# Tuning a minibinder against a bacterial DUF1801 protein

The target is a bacterial DUF1801 domain-containing protein: MGGSVLSAKRKTDSDADAFLHALKHERKEEIEAVRAIIRAADQKLVERIKWNAPSYGYDDDRITFRLHPKNVVHLVFHRGAKKRTDSFTFEDETGLLDWLAGDRAVVKFDDMQDVRGKKTKLAKLVARWMKATN

The starting design is a 79-residue minibinder: QRRRREIDADFLRLFPPFDAEDLIEYVRVMGAAGDDDEDEDEEMLEMLLPAARRTTDRRIRRRLYRLILEVLARLARRQ

Structure prediction before any mutation:
């Protein structure tokens, strides 16, 4: 995995940087820490702003921040906006996912200590989710 | 204890009046069936109601009203 992929996607990175700089949110330090973990875990991820939050995927979004209300830092793991009819299963060896549906789940972060404590598991989860959903 | 809050005007700017299908996708993908976050449900309702009033496409409006009813049902169960 090449570290330069994120650099080569300058417009998308600039949009997220500008968005987060302007964002009025109570927990921006946690948001940036989670963002750093995601980006380090998979250098091929395209970062863009979708639904008023940073979002990550290859061709279409798969991992999207949920940042509302202004004190919430959640990541939604999903399979994109297209309706799907296939059978999908995923074994979460990390234990981080709270399942919302068979193909959608959330990871919640309570504070900076929680972000740091989940770092290794989150990086593994990102890699496995991208492999399972692409 | 954030049961009543105003929608962030900057957030609404990212969901313009005529992008009702993007809002429907947001609620489907990011909305939490079974999540107990009442503040999120109230925020969704505040986005969905104006979108339903604005759209002229009857099929899109029907889809928005279905989502509105689902959110209202969740809110009612919490009362």
């Amino acid at each position: 995995m090449g570290g330069s992929v994120l650099s080569a996607k300058r417009k998308t990175d600039s949009d997220a940087d500008a968005f987060l700089h302007a964002l009025k949110h109570e927990r921006k330090e946690e948001i940036e820490a989670v963002r750093a973990i995601i980006r380090a875990a998979d250098q091929k991820l395209v970062e863009r702003i979708k639904w008023n939050a940073p979002s990550y995927g290859y061709d279409d979004d798969r991992i999207t921040f949920r940042l509302h209300p202004k004190n919430v830092v959640h990541l939604v793991f999903h399979r994109g906006a297209k309706k799907r009819t296939d059978s999908f299963t995923f074994e979460d060896e990390t234990g981080l996912l709270d399942w919302l549906a068979g193909d959608r789940a959330v990871v919640k972060f309570d504070d900076m200590q929680d972000v740091r404590g989940k770092k290794t598991k989150l990086a593994k989860l990102v890699a496995r989710w991208m492999k399972a959903t692409n | 204890q954030r049961r009543r809050r105003e929608i962030d005007a900057d957030f609404l700017r990212l969901f313009p009046p005529f992008d009702a299908e993007d809002l429907i996708e947001y609620v489907r993908v990011m909305g939490a069936a079974g999540d107990d976050d009442e503040d999120e449900d109230e925020e969704m309702l505040e986005m969905l109601l104006p979108a339903a009033r604005r759209t002229t496409d009857r099929r899109i409006r029907r889809r928005l009203y279905r989502l509105i009813l689902e959110v209202l049902a969740r809110l009612a169960r919490r009362q």

The site spans strands and loops of the target, mixing nonpolar Trp51, Val76 and Ala81 with several histidines and positively charged Lys50, Arg66, Lys70, Arg104 and Lys108. Initially, the binder's second helix lies against target Trp51, and its first helix reaches target Asn52 and His68.

All structures and binding effects here are computed, so however plausible, they remain unmeasured. Each mutant is built on and compared with the reference, the best design so far.

1. What does F11L do, given that binder Phe11 in the first helix rests against target His68? Prediction: The modelled interface improves, and this becomes the reference. Leu11 has no lasting partner, but binder Phe15 replaces Leu14 at target Asn52, and binder Asp36 and Asp37 form salt bridges to target Lys108. The smaller side chain may let the binder settle differently.

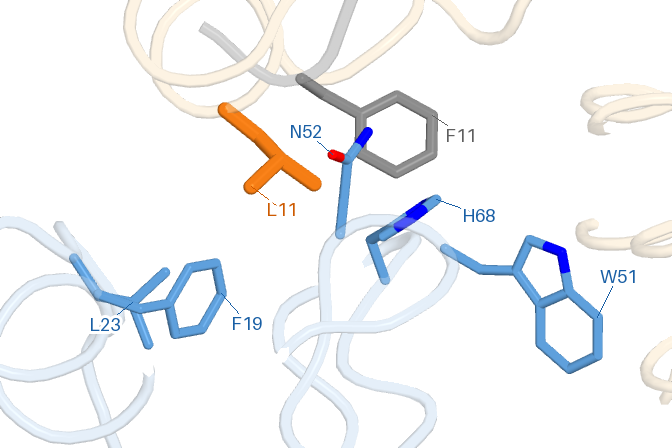
F11L near target Asn52 and His68, with the old side chain gray, the new one orange and target residues blue. Throughout, dashed lines are the polar contacts of just the one model drawn; a bond that most other predictions lack is treated as absent in the text.

2. How does F18Y/V29L/D36K/D39E fare? Binder Phe18 and Val29 touch target Trp51, while Asp36 and Asp39 pair with target Lys108 and Lys70. Prediction: Computed binding goes down sharply. The binder shifts, both salt bridges disappear, and its backbone loses hydrogen bonds to target Arg104. Charge reversal and leucine's different shape are both suspects.

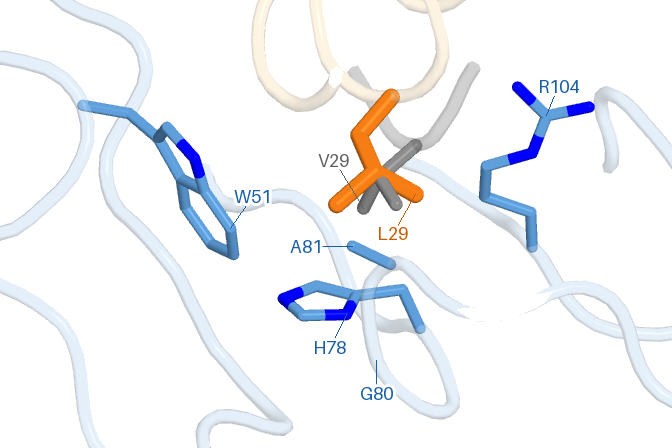
V29L beside target Trp51, His78 and Arg104.

3. Does D10E matter, at a first-helix position with no regular target partner? Prediction: The modelled interface is essentially unchanged, and the reference stays. Glu10 keeps the charge and likewise finds nothing to hold.

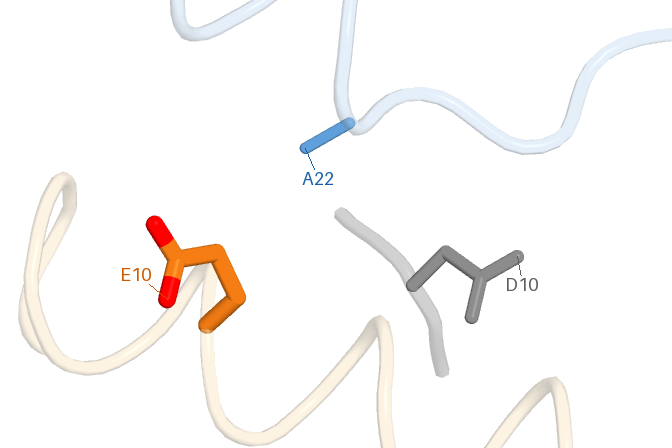
D10E near target Ala22, with the old binder overlaid on the new pose.

4. What about D36R, replacing the loop aspartate paired with target Lys108? Prediction: This is a poorer predicted binder. Arg36 finds no partner, and binder Asp37 also loses its bridge, probably because a positive charge is unwelcome beside that lysine.

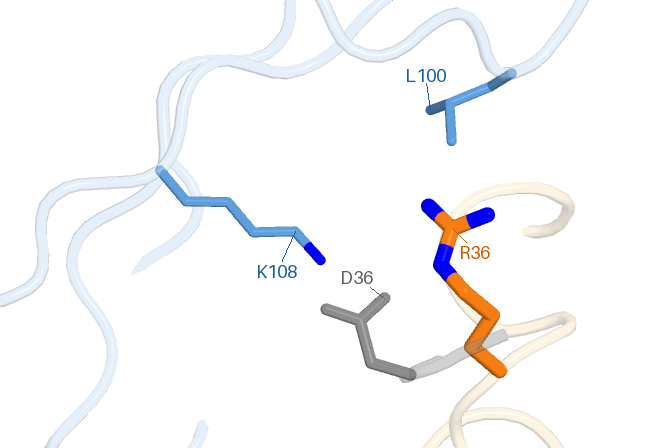
D36R near target Leu100 and Lys108.

5. What happens with D10E/A32G, where binder Asp10 is unengaged and Ala32, in the loop after the second helix, grazes target Arg66? Prediction: Computed binding goes up, and both swaps are kept. In a shifted pose, Glu10 meets target Lys70, binder Tyr26 hydrogen-bonds to target His68, and the loop trades its bridges to target Lys108 for hydrogen bonds to target His74. Since D10E alone was neutral, glycine's flexibility likely matters, perhaps together with Glu10.

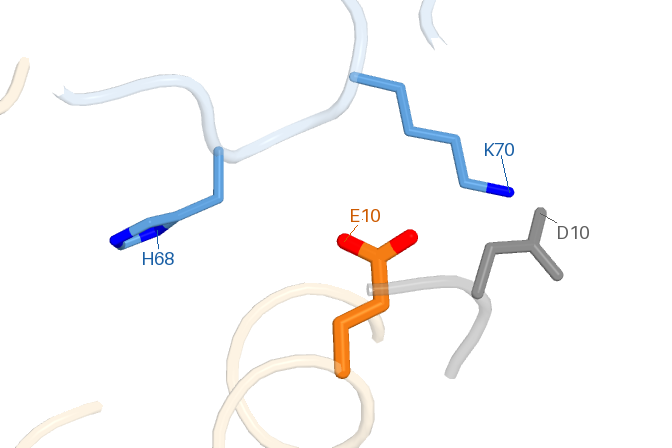
D10E beside target His68 and Lys70, with the old binder overlaid on the new pose.

6. How does R28K/V29L/G32Q/A33H compare? Binder Arg28 and Val29 engage target Ala81 and Arg104, Gly32 brushes target Leu100, and Ala33 makes a backbone hydrogen bond with target His74. Prediction: The modelled interface deteriorates badly. The binder moves, and none of the swapped residues holds the target. Added bulk may not fit this closely seated segment, though no single swap can be blamed.

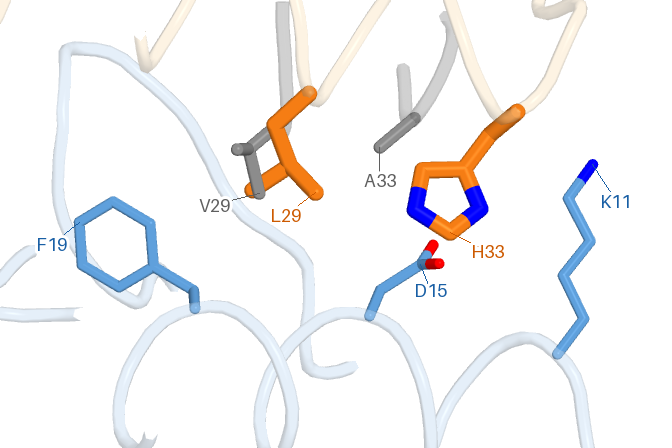
V29L and A33H with target Lys11, Asp15 and Phe19, the old binder overlaid on the new pose.

7. What follows from the loop swaps I7L/F18M/G31Q? Binder Ile7 touches target Pro69, Phe18 is now unengaged, and Gly31's backbone bonds to target Arg104. Prediction: This mutant is superior by the score and becomes the reference. Leu7 lets go, Gln31 keeps the backbone bond, and Met18 lies against target Trp51 and Asn52. Flexible methionine may fit the tryptophan well, but its effect is not isolated.

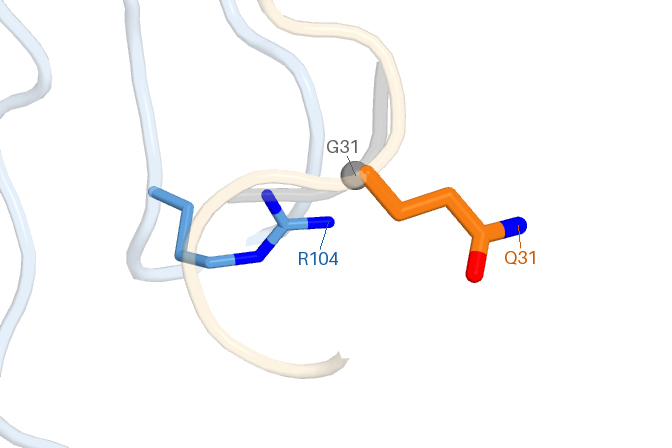
G31Q beside target Arg104.

8. Where does L7V/V29I/D35Y lead? Binder Leu7 is free, Val29 nestles among target Trp51, His78 and Ala81, and Asp35 bonds to target His74 and Lys108. Prediction: Computed binding goes down. Ile29 keeps its neighbours but loses the backbone bond to target Arg104, while Tyr35 reaches target Arg66 but forfeits the salt bridge. Either loss could be responsible.

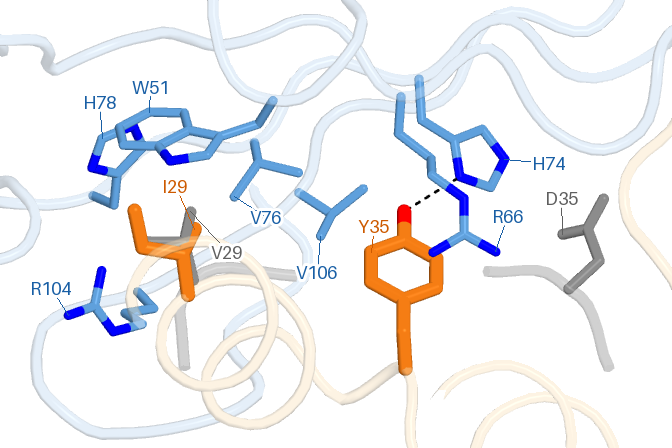
V29I and D35Y among target Trp51, Arg66, His74 and Arg104.

9. What if E25Q/E43Q neutralizes two helical glutamates? Binder Glu25 bonds to target Lys50 and Trp51, and Glu43 to target Arg66 and His68. Prediction: The result is inferior by the score. Gln25 still leans on target Trp51, but both positions lose their salt bridges and hydrogen bonds, suggesting that at least one charge matters.

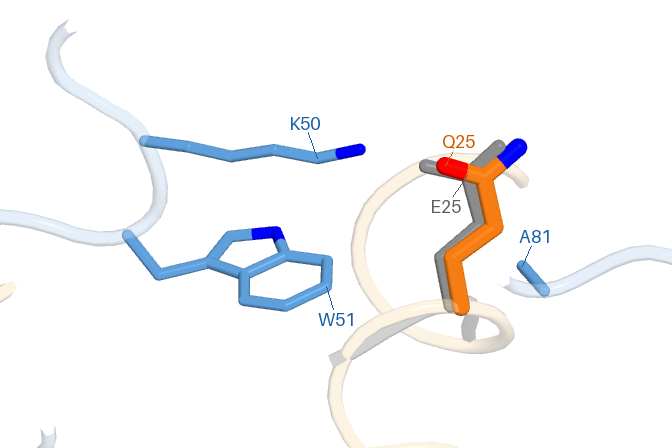
E25Q beside target Lys50, Trp51 and Ala81.

10. Does D39L change anything, with Asp39 in the binder's third helix currently unpaired? Prediction: Computed binding holds about level, so the swap is not kept. Leu39 also stays clear of the target, which probably explains the indifference.

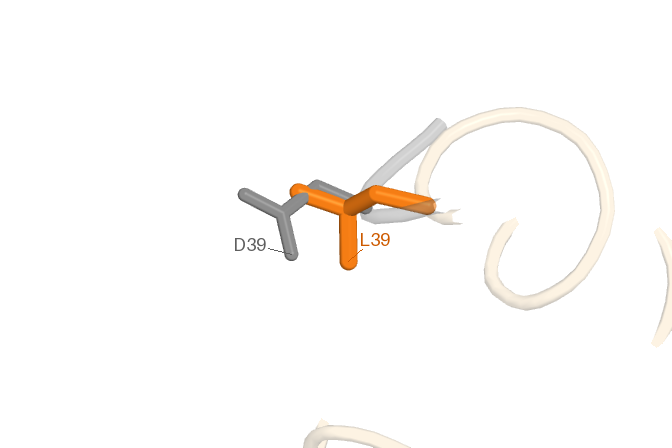
D39L, with no target residue close enough to draw.

11. And R5M/L7N/L12M, where only binder Arg5 touches the target, at His68 and Pro69? Prediction: It roughly ties with the reference, which stands. Met5 retains the histidine contact and the other two remain unengaged, so little seems to be at stake.

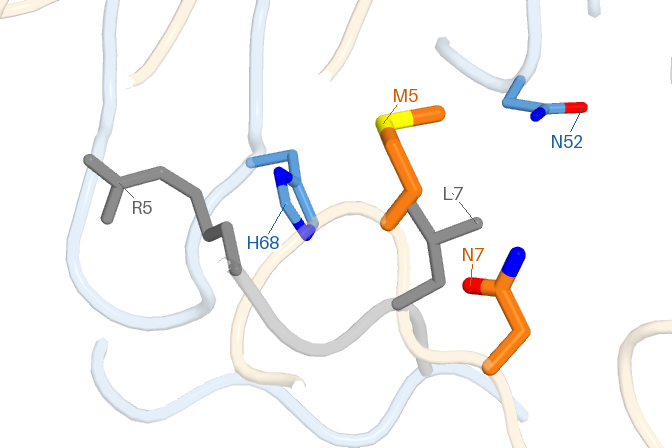
R5M and L7N with target Asn52 and His68, the old binder overlaid on the new pose.

12. What comes of R13E/E38Q/T55E/Y65E, at four binder positions lacking stable target contacts? Prediction: This is a better predicted binder and the new reference. Glu13 forms a salt bridge with target Lys24, and binder Leu14 settles against target Leu23, His68 and Lys70, though contacts nearer the binder's N-terminus vanish. The other swapped residues remain unengaged, making charge matching at position 13 a plausible but unproven cause.

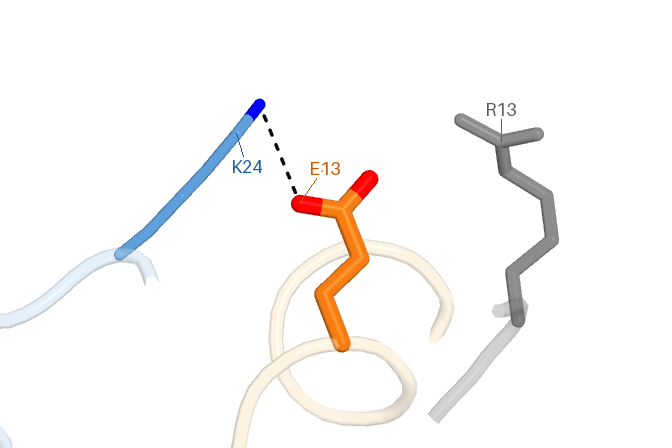
R13E beside target Lys24, with the old binder overlaid on the new pose.

13. What is the effect of L72R, in the binder's fourth helix and off the interface? Prediction: The score hardly moves, and the reference remains. Arg72 reaches no target residue. Elsewhere, binder Glu43 loses its bridge to target Arg66 with no evident cost.

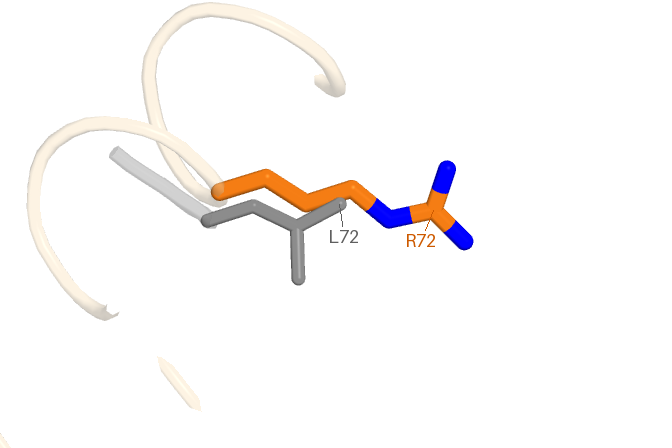
L72R, with no target residue within drawing range.

14. How does A33Y play out, given binder Ala33's backbone hydrogen bond to target His74? Prediction: Computed binding goes down steeply. Tyr33 hydrogen-bonds to target Arg66 and His74 and covers target Val76, Leu100 and Val106. However, binder Tyr26, Met30 and Gly34 lose their respective holds on target His68, Trp51 and Lys108. The large ring may gain its contacts by displacing more useful ones.

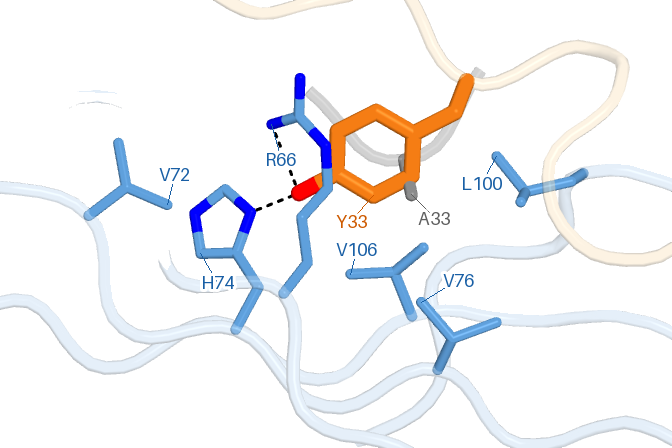
A33Y among target Arg66, His74, Val76, Leu100 and Val106.

15. Does E21Q make a difference, at a second-helix glutamate without a target partner? Prediction: The modelled interface is much the same, and the swap is left behind. Gln21 is equally idle, so this charge appears dispensable.

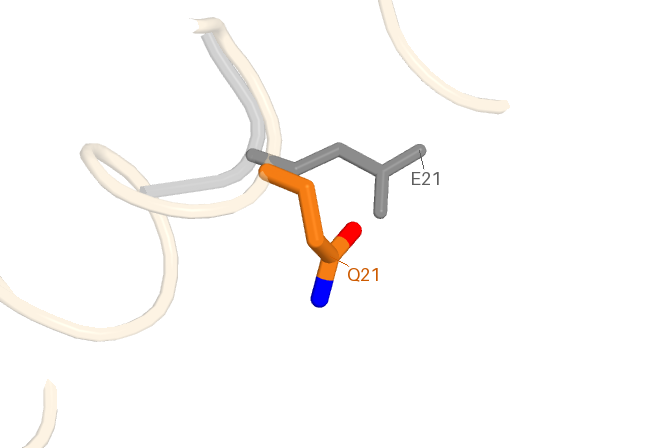
E21Q, with no target residue near enough to show.

16. What does E13Q/M18F/Q31S/R66A bring? Binder Glu13 pairs with target Lys24, Met18 touches target Trp51, Gln31's backbone bonds to target Arg104, and the binder's own Arg66 is free. Prediction: The modelled interface deteriorates. Phe18 and Ser31 preserve their contacts, but Gln13 loses the salt bridge and binder Leu14 leaves target Leu23 and Lys70. A loosened first helix is one reasonable reading.

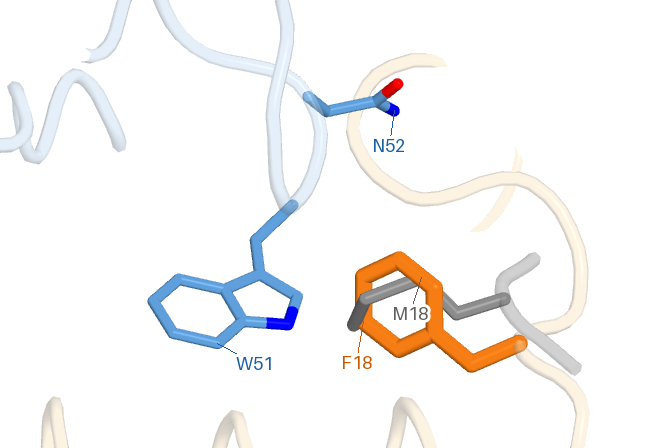
M18F beside target Trp51 and Asn52.

17. What about F15Q/E25I/D35H? Binder Phe15 lies against target Asn52 and His68, while Glu25 and Asp35 bridge to target Lys50 and Lys108. Prediction: The mutant is far inferior by the score. It cannot be placed reliably on the target, so its contacts are unknown. Removing an aromatic ring and two paired charges together may be too much.

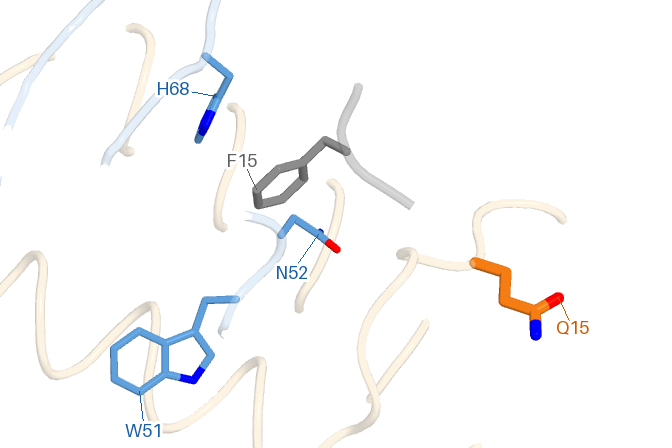
F15Q near target Trp51, Asn52 and His68, with the mutant overlaid on the reference pose.

The best design is mutant 12, a far better predicted binder than the start, with a confidently modelled interface. It carries I7L/D10E/F11L/R13E/F18M/G31Q/A32G/E38Q/T55E/Y65E.

Its sequence is: QRRRRELDAELLELFPPMDAEDLIEYVRVMQGAGDDDQDEDEEMLEMLLPAARRETDRRIRRRLERLILEVLARLARRQ

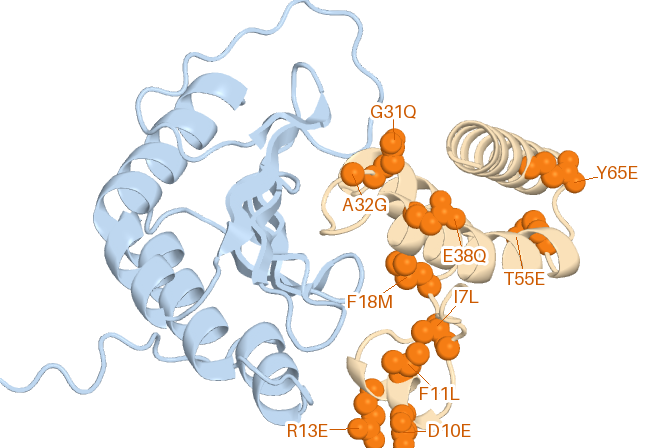
The final complex, with the target pale blue, the binder pale orange and side chains that differ from the start as orange spheres.

For this target, the predictions favor a nonpolar core ringed by acids. Binder Met18, Tyr26, Val29 and Met30 surround target Trp51, while binder Leu14 and Phe15 cover the area around target His68. Carboxylates at binder positions 13, 25 and 35 meet target Lys24, Lys50 and Lys108. Binder Glu43 pairs with target Arg66, though that bridge seems less essential.

They also favor valine at binder position 29 and small residues at 32 and 33, within a stretch that makes backbone hydrogen bonds with target Arg104, His74 and Lys108. Every mutant with a larger residue at 29 fares worse, although each carries other swaps. Binder positions 21, 39 and 72 tolerate the changes tried. The things to avoid are bulk at 33, positive charge at 36, and stripping away the acids that face the target's lysines.